A Nanobody on the Helical Face of a BlaI/MecI/CopY Family Regulator

Target, a BlaI/MecI/CopY family transcriptional regulator from Lachnospiraceae (possibly one domain of it): MQTLTRKEEQIMQAVWQIGHPCLISEILKKDTTLKRNTVAPGIITLTKKGYLKVDSIGKSMTRTGRAYAPIVTQHAYDEQQKLIQCVVDSQTTKDGILNYIQLLIDTNQADDAFRANLKEKIEK

Starting binder, a nanobody of 114 residues: DVQLQESGGGLVQAGGSLRLSCAASGSITRIIYRGWWRQAPGKEREFVARIFGRRFIDLADSVKGRFTISIDSAENTLALQMNRLKPEDTAVYYCFAKSGGEYWGQGTQVTVSS

Predicted complex (target, then binder):
Amino acid sequence: MQTLTRKEEQIMQAVWQIGHPCLISEILKKDTTLKRNTVAPGIITLTKKGYLKVDSIGKSMTRTGRAYAPIVTQHAYDEQQKLIQCVVDSQTTKDGILNYIQLLIDTNQADDAFRANLKEKIEK
Amino acid sequence: DVQLQESGGGLVQAGGSLRLSCAASGSITRIIYRGWWRQAPGKEREFVARIFGRRFIDLADSVKGRFTISIDSAENTLALQMNRLKPEDTAVYYCFAKSGGEYWGQGTQVTVSS
Repeated sequence: MQTLTRKEEQIMQAVWQIGHPCLISEILKKDTTLKRNTVAPGIITLTKKGYLKVDSIGKSMTRTGRAYAPIVTQHAYDEQQKLIQCVVDSQTTKDGILNYIQLLIDTNQADDAFRANLKEKIEK
Repeated sequence: DVQLQESGGGLVQAGGSLRLSCAASGSITRIIYRGWWRQAPGKEREFVARIFGRRFIDLADSVKGRFTISIDSAENTLALQMNRLKPEDTAVYYCFAKSGGEYWGQGTQVTVSS
């Protein structure tokens, strides 16, 4: 999953908050600090990066434009960002991975399947 | 060598507000997350709020919509804004930082009267 620039992330935050396939005009209404000059090319880049897809091929190609839907969920993106932050903030990549695992444990995201798989890898 | 000190506790009427602050004594490097836990008399210490970095926030269900956790960038202090307080919020509130180890403050008493 490719990283996003600050503006690309801002666009995705608006898309995720809308919660349905959306037009550029809806994105601009959702976040009034965004400009069409930023959003229109950003949508192209986000589609190429695999964050968005054109939704309504069978629906509406009206004068209001194409609808775009997220491929990457906000949760999936946020978890990647937390992992990256752990690695960036640590002396070694291995320490960053361990810190992210600790975060998963502390936030009740380390379910039984995950714990079993981790234990198996450690005990090899 | 991070040492944590809470401030801002006290007595408040139900429906009122308090703001807790937590200061760290040293450089805050390699902190994974910071947060607030609380312990009411006769109960186990329970999670209240957590912030990872400066932007990813978890809140206990019992305080969602009423409490806000933040980091004051000017003082680099952890804060807990507590609004619409209830008698059930009465507890000792502890500041917490997770790093290579766990760092706990001494705790500050919050008492909410009816």

Residues are numbered sequentially along each chain as shown, not by an antibody scheme. Regulators of this family are typically repressors that bind DNA. The structures and binding outcomes below were all computed; none was measured.

The site on the target was almost entirely helical. It comprised Glu9, a stretch from Asp78 to Asp89, the loop residue Gln91, and a stretch from Asn99 to Thr107. Its character was mixed: Cys86 and Leu103 offered nonpolar surface, Glu9, Asp78, Asp89 and Asp106 carried negative charge, and Lys82 carried positive charge.

The starting nanobody met this surface with all three of its binding loops. In CDR1, Arg30 lay against Gln91, Ile32 against Asn99, and Tyr33 against Leu103 and Asp106, with a hydrogen bond to Asp106. In CDR2, Arg50 touched Thr107, Phe52 covered Lys82, Gln85, Cys86 and Leu103, Arg55 formed a salt bridge with Glu9, and Phe56 rested on Asp78, Gln81 and Lys82. In CDR3, Lys98 contacted Gln102. This design was the first parent. At each step, substitutions were made in the current parent, which was replaced only when a variant was predicted to bind better.

Step 1. This step looked at lysine in place of Arg30, phenylalanine in place of Tyr33 and tryptophan in place of Phe52. The predicted call was a large reduction in binding, and the parent stayed. In the parent, these residues met Gln91, Leu103 with Asp106, and the Lys82 to Leu103 patch, respectively. The variant could not be placed with confidence, so its contacts cannot be read. Phenylalanine has no hydroxyl with which to keep the hydrogen bond to Asp106, which may have contributed, but the three changes were not separated.

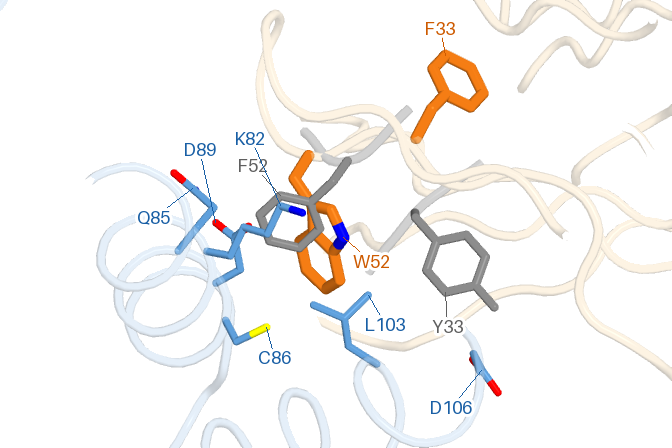
Tryptophan in place of Phe52 and phenylalanine in place of Tyr33, with the old side chains in gray, the new ones in orange, and target residues including Lys82, Cys86, Leu103 and Asp106 in blue. Dashes in these pictures mark polar contacts in a single prediction; the text goes by what most predictions agree on, which may be fewer bonds.

Step 2. For the variant with glutamate in place of Asp58, binding to the target probably persisted unchanged, and the parent was kept. Residue 58 lies in CDR2, at the edge of the interface, where the aspartate made only marginal contact with the target's Thr107. The glutamate did the same. Both side chains are acidic and differ only in length, so a negligible effect is unsurprising at a position that contributes so little contact.

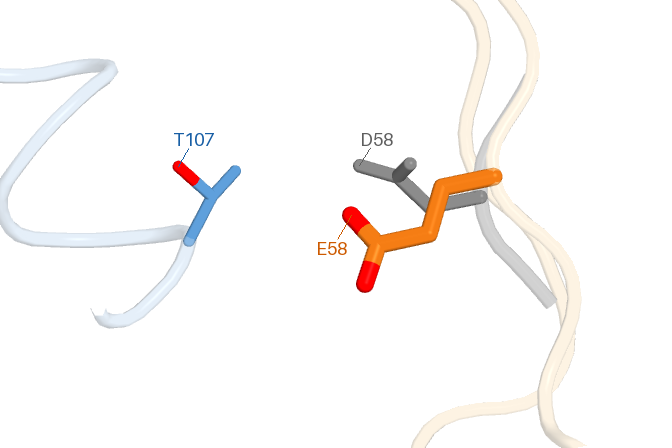
Glutamate in place of Asp58, shown with the target's Thr107.

Step 3. Under asparagine in place of Ile32 and tyrosine in place of Phe56, predicted binding was far worse, and the parent was retained. Ile32 had lain against the target's Asn99, and Phe56 against Asp78, Gln81 and Lys82. The model gave no trustworthy placement for the variant. One plausible factor is that asparagine is polar where isoleucine had been nonpolar, but the tyrosine came with it, and the loss cannot be assigned to either.

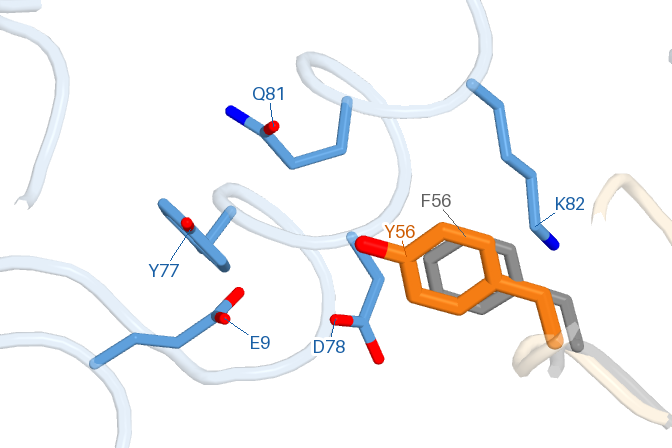
Tyrosine in place of Phe56, shown with target residues including Asp78, Gln81 and Lys82.

Step 4. Serine in place of Thr29, phenylalanine in place of Ile31 and leucine in place of Ile32 were checked in silico, and the set looked like a wash, so the parent did not change. Residues 29 and 31 had no steady contact with the target before or after. Leu32 kept the contact with Asn99 and added Gln102, while Arg30 lost its contact with Gln91. The gain and the loss may have offset each other. Leucine, like isoleucine, is nonpolar, so the character of position 32 was preserved.

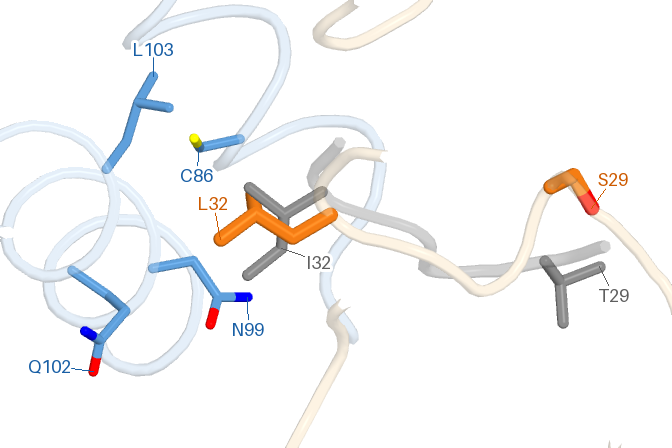
Leucine in place of Ile32 and serine in place of Thr29, shown with the target's Cys86, Asn99, Gln102 and Leu103.

Step 5. This step looked at a single substitution, leucine in place of Phe52. The predicted call was no real effect on binding, and the parent remained. Phe52 had covered Lys82, Gln85, Cys86 and Leu103; Leu52 held the first three and gave up Leu103. Leucine is smaller than phenylalanine but still nonpolar, which probably explains why most of the contact survived. Because nothing else was changed, the result shows that the model did not require an aromatic ring here.

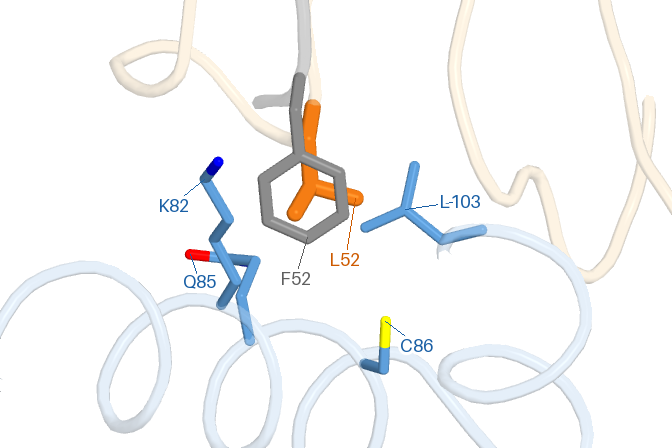
Leucine in place of Phe52, shown with the target's Lys82, Gln85, Cys86 and Leu103.

Step 6. For the variant with histidine in place of Arg50, isoleucine in place of Phe52 and asparagine in place of Phe56, binding to the target probably deteriorated badly, and the parent was kept. These three CDR2 residues had met Thr107, the Lys82 to Leu103 patch, and the Asp78 to Lys82 stretch. No reliable placement was obtained for the variant. Asparagine is smaller and more polar than phenylalanine, so cover over the last of these areas may have suffered, but the step does not isolate any one change.

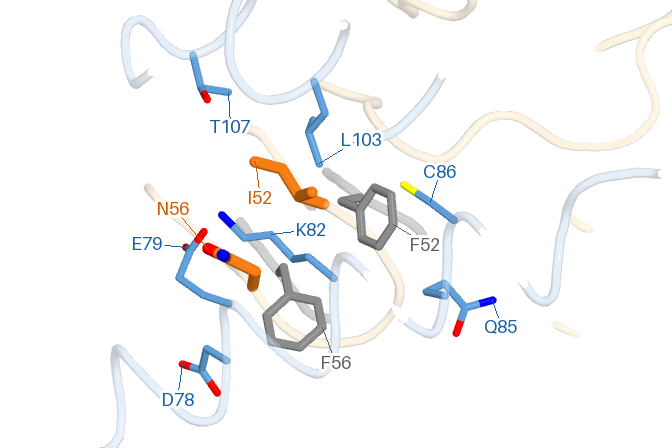
Isoleucine in place of Phe52 and asparagine in place of Phe56, shown with target residues including Asp78, Lys82, Cys86 and Leu103.

Step 7. Under arginine in place of Tyr33 and valine in place of Phe52, predicted binding was far worse, and the parent stood. Tyr33 had combined contact with Leu103 and a hydrogen bond to Asp106. Arginine carries a charge that could in principle suit Asp106, but it lacks the aromatic ring that lay against Leu103. That may be part of the explanation, though valine was introduced at the same time and the modelled position of the variant was too uncertain to show its contacts.

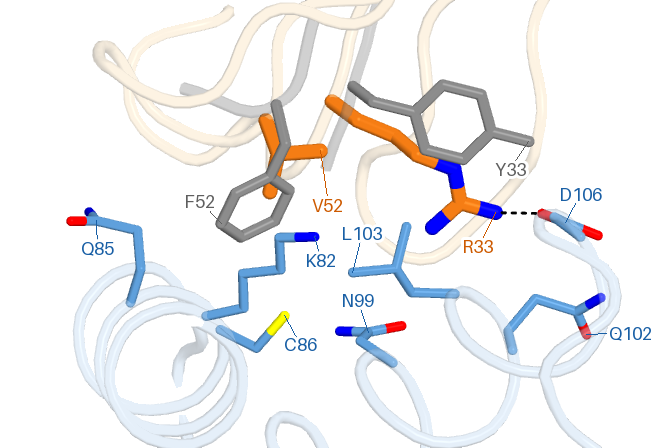
Arginine in place of Tyr33 and valine in place of Phe52, shown with target residues including Lys82, Cys86, Leu103 and Asp106.

Step 8. Asparagine in place of Phe56 and arginine in place of Lys98 were checked in silico, and the pair looked like a binder downgrade, so the parent was retained. Asn56 still touched Asp78 and Lys82 but lost Gln81, and nearby Phe52 lost Cys86. In CDR3, Arg98 kept Gln102 and gained a salt bridge with Asp106. The new salt bridge did not rescue the variant. The smaller, polar asparagine probably covered the helix less well, although the two changes were tested only together.

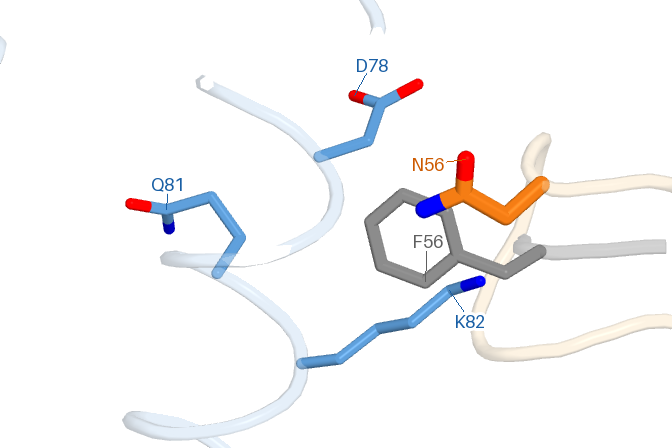
Asparagine in place of Phe56, shown with the target's Asp78, Gln81 and Lys82.

Step 9. This step looked at leucine in place of Ile32 and alanine in place of Gly53. The predicted call was enhanced binding, and the variant, with Leu32 and Ala53, became the new parent. Leu32 touched Gln102 rather than Asn99, and Arg30 lost Gln91. Gly53 had made no steady contact, whereas Ala53 reached Gln85. Glycine has no side chain and alanine adds a methyl group, which may account for that new contact. How much each substitution contributed was not resolved.

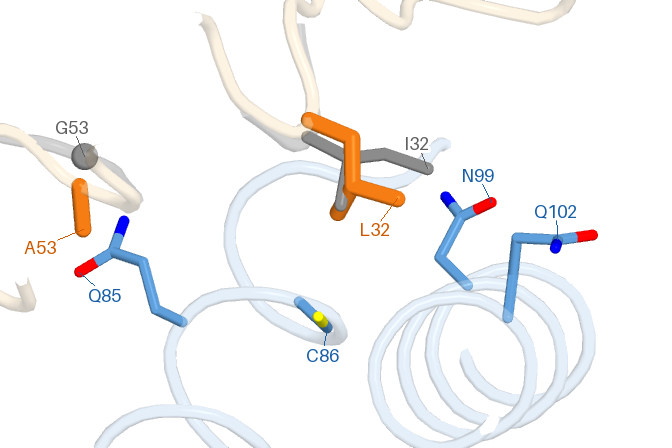
Leucine in place of Ile32 and alanine in place of Gly53, shown with the target's Gln85, Cys86, Asn99 and Gln102.

Step 10. For the variant with lysine in place of both Phe52 and Arg55, binding to the target probably deteriorated, and the parent with Leu32 and Ala53 was kept. Lys52 held only Leu103 and sat close to the target's Lys82, a pairing of like charges that probably counted against it. Lys55 lost the salt bridge with Glu9 and made only slight contact with Gln85. There were gains elsewhere: Leu32 met Leu103, and Arg54 formed a salt bridge with Asp89. They did not make up the predicted deficit.

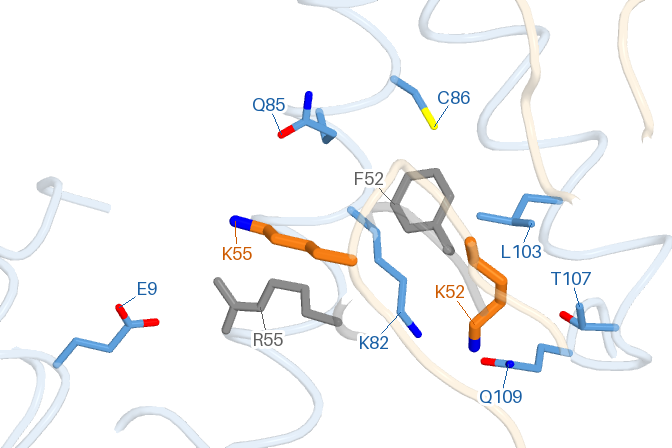
Lysine in place of Phe52 and of Arg55, shown with target residues including Glu9, Lys82, Cys86 and Leu103.

Step 11. Under tyrosine in place of Phe52, leucine in place of Arg55 and tyrosine in place of Phe56, predicted binding was far worse, and the parent did not change. Arg55 had paired with Glu9, while the two phenylalanines had covered neighboring parts of the helical surface. The variant's placement was not dependable. Leucine is uncharged and cannot form a salt bridge with Glu9, a likely handicap, but its effect cannot be separated from that of the two tyrosines.

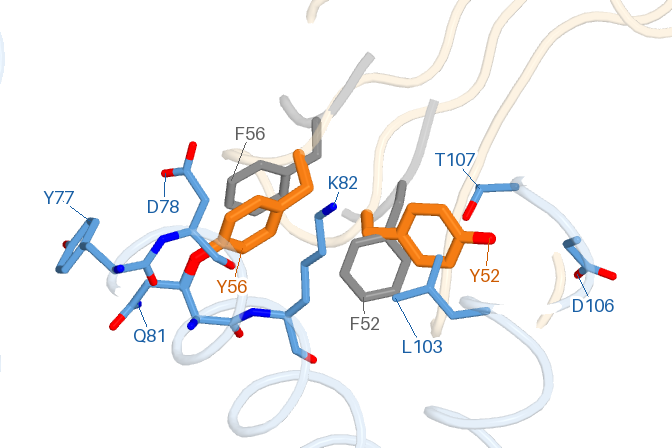
Tyrosine in place of Phe56 and of Phe52, shown with target residues including Asp78, Gln81, Lys82 and Leu103.

Step 12. Arginine in place of Tyr33, leucine in place of Phe52 and tyrosine in place of Arg55 were checked in silico, and the set looked like a severe binder downgrade, so the parent stayed. Leucine at 52 had been neutral by itself in the starting design, which turns attention to the other two changes. Together they removed the tyrosine that met Leu103 and Asp106 and the arginine that paired with Glu9. Again no confident placement emerged, so the share of each remains open.

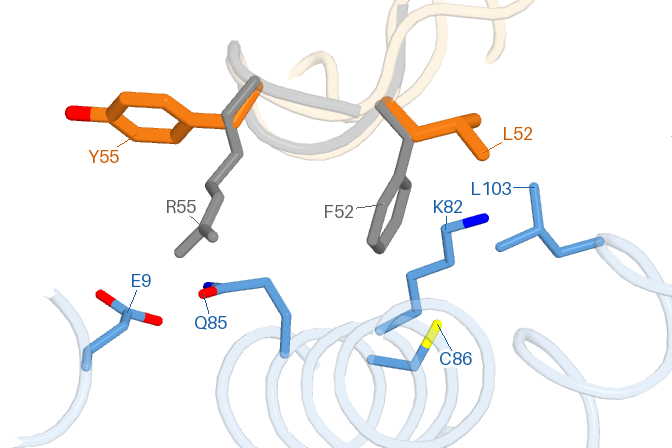
Leucine in place of Phe52 and tyrosine in place of Arg55, with the variant laid onto the earlier design's pose, shown with target residues including Glu9, Lys82, Cys86 and Leu103.

Step 13. This step looked at a single substitution, tryptophan in place of Phe56. The predicted call was enhanced binding, and Trp56 joined Leu32 and Ala53 in the new parent. Phe56 had rested on Asp78, Gln81 and Lys82; Trp56 kept all three and extended to Gln85. Tryptophan is the larger aromatic side chain, and the added surface probably explains the extra contact. With no other change present, the predicted gain belongs to this substitution.

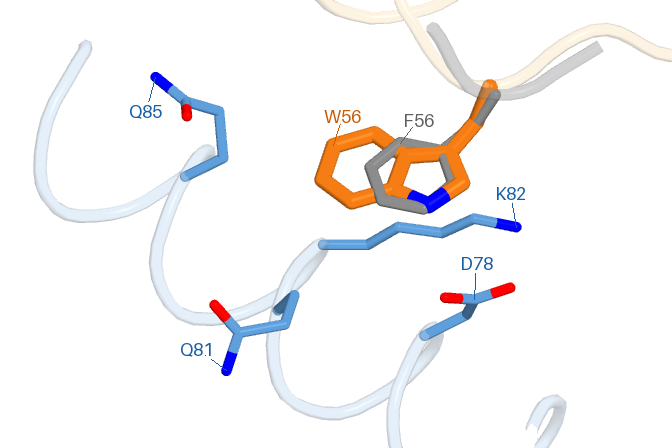
Tryptophan in place of Phe56, shown with the target's Asp78, Gln81, Lys82 and Gln85.

Step 14. For the variant with glutamine in place of Leu32, asparagine in place of Arg50 and tryptophan in place of Phe52, binding to the target probably deteriorated sharply, and the parent was retained. Leu32 had met Asn99 and Gln102, Arg50 had met Thr107, and Phe52 had covered its usual patch. The model could not settle on a placement. Glutamine replaces a nonpolar side chain with a polar one, which may have hurt, but the combination hides the individual effects.

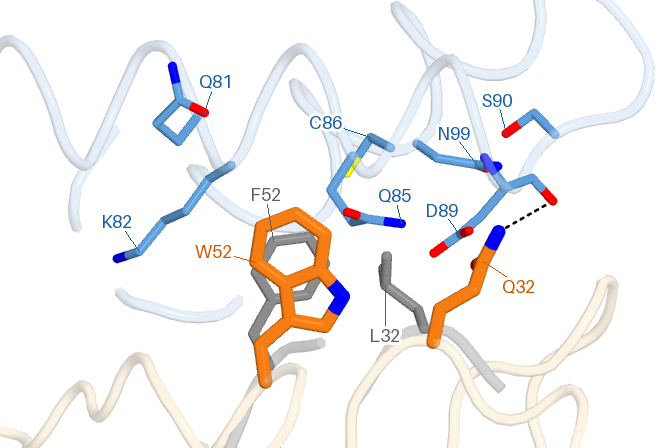
Tryptophan in place of Phe52 and glutamine in place of Leu32, shown with target residues including Lys82, Cys86, Asp89 and Asn99.

Step 15. Under methionine in place of Arg34, isoleucine in place of Phe52 and lysine in place of Ala53, predicted binding was better, and all three were carried forward with Leu32 and Trp56. Residue 34 made no steady contact before or after. Ile52 kept only Leu103, a smaller footprint than that of Phe52. Lys53, however, met Gln85, Cys86 and Asp89 and formed a salt bridge with Asp89, while Leu32 gained Leu103. The opposite charges of Lys53 and Asp89 offer a likely reason for the gain, though the three changes were not tested apart.

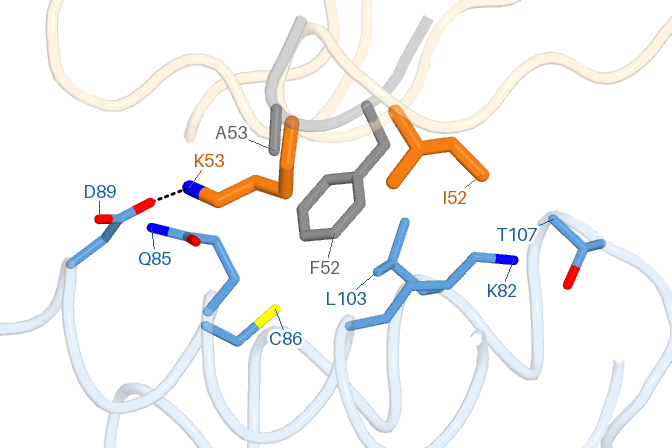
Isoleucine in place of Phe52 and lysine in place of Ala53, shown with target residues including Lys82, Cys86, Asp89 and Leu103.

Step 16. Serine in place of Leu32 and arginine in place of Tyr33 were checked in silico, and the pair looked like a severe binder downgrade, so the parent was kept. Here the binder shifted on the target. Ser32 formed a hydrogen bond to Asp89 but lost Asn99, Gln102 and Leu103, and Arg33 made only weak contact with Cys86, Asn99 and Leu103. Arg50 and Phe47 gained contacts, yet Lys53 lost its salt bridge with Asp89. The small, polar serine probably could not replace leucine's nonpolar contact, but the arginine changed too.

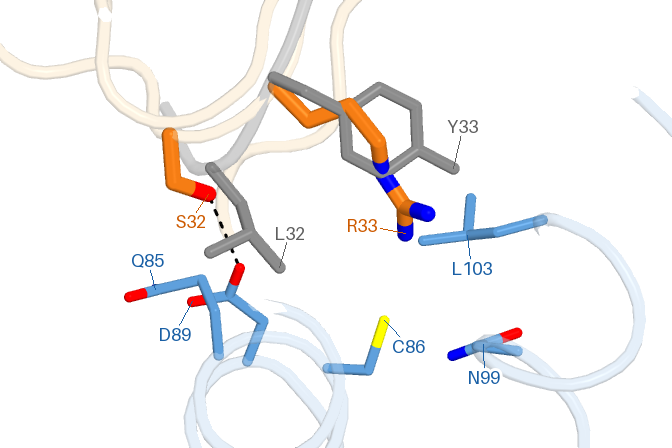
Serine in place of Leu32 and arginine in place of Tyr33, with the old binder laid onto the new pose, shown with target residues including Cys86, Asp89, Asn99 and Leu103.

Step 17. This step looked at lysine in place of Tyr33, alone. The predicted call was a large reduction in binding, and the parent stood. Tyr33 had met Leu103 and Asp106 and formed a hydrogen bond to Asp106. Lysine's positive charge might seem suited to Asp106, but it has no aromatic ring to set against Leu103, a probable reason for the loss. The variant had no well-defined placement, but the substitution stood alone, so the predicted effect can be assigned to position 33.

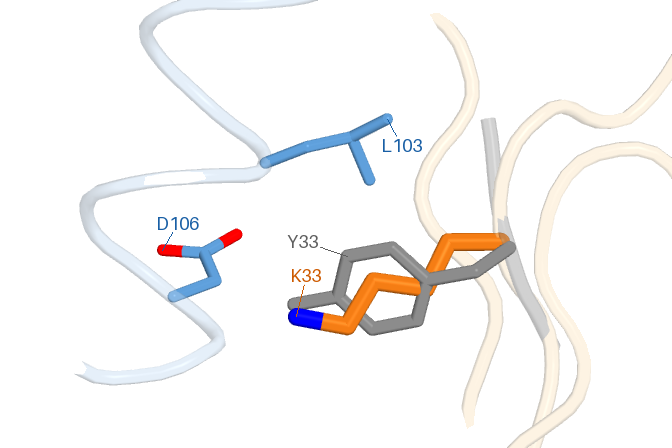
Lysine in place of Tyr33, with the variant laid onto the earlier design's pose, shown with the target's Leu103 and Asp106.

Step 18. For the variant with glutamate in place of Leu32 and valine in place of Arg55, binding to the target probably deteriorated greatly, and the parent was retained. Leu32 had met Asn99, Gln102 and Leu103, and Arg55 had paired with Glu9. Glutamate puts a charge where a nonpolar side chain had been, and valine cannot form a salt bridge. Either could have contributed; the model placed the variant too uncertainly to tell.

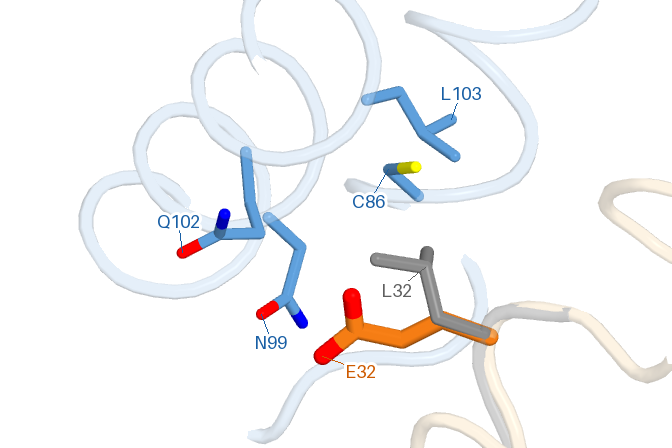
Glutamate in place of Leu32, with the variant laid onto the earlier design's pose, shown with the target's Cys86, Asn99, Gln102 and Leu103.

The best design overall was therefore the parent from Step 15, which differed from the starting nanobody by Leu32, Met34, Ile52, Lys53 and Trp56. It was predicted to bind far better than the start, and its interface was modelled with confidence.

Final design: DVQLQESGGGLVQAGGSLRLSCAASGSITRILYMGWWRQAPGKEREFVARIIKRRWIDLADSVKGRFTISIDSAENTLALQMNRLKPEDTAVYYCFAKSGGEYWGQGTQVTVSS

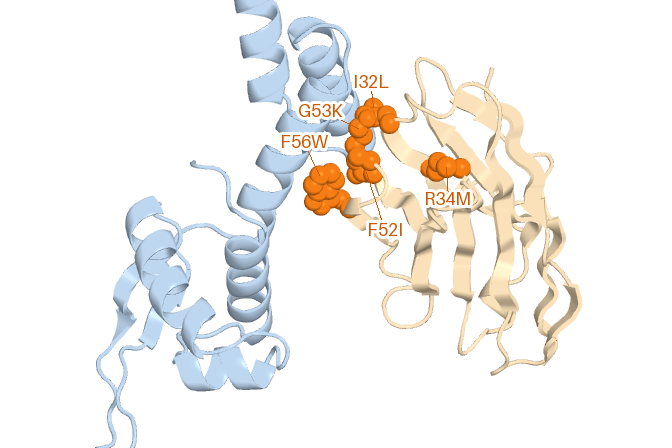
The whole final complex, with the target in pale blue, the binder in pale orange, and the side chains that differ from the start as orange spheres.

What this target wants from a binder, as far as the predictions go, is a mixture of nonpolar cover and well-placed positive charge. Position 33 gave the clearest warning: they favor keeping tyrosine, which meets Leu103 and Asp106, since lysine alone was costly and every set containing arginine or phenylalanine there also failed. Position 56 favors a large aromatic side chain over Asp78 to Gln85. Tryptophan was better by itself, while asparagine and tyrosine appeared only in sets that did worse.

Position 32 appears to favor leucine, near Asn99, Gln102 and Leu103. Polar or charged replacements all fell in losing sets, always with other changes. Position 52 accepts a nonpolar side chain: leucine alone was neutral, and isoleucine belonged to both a winning and a losing set. Lysine there is best avoided, given Lys82 nearby.

Charge is favored where it faces an acid. Lys53 pairs with Asp89, although its benefit was not isolated. Arg55 pairs with Glu9, and every set that replaced it did worse, again without isolating the cause. Lys98, in the final model, contacts Gln102 and forms a salt bridge with Asp106. A new salt bridge is no guarantee, however: those gained in Steps 8 and 10 did not offset what else had changed. The predictions thus favor adding charge opposite the target's acids while keeping Tyr33 and the nonpolar cover intact.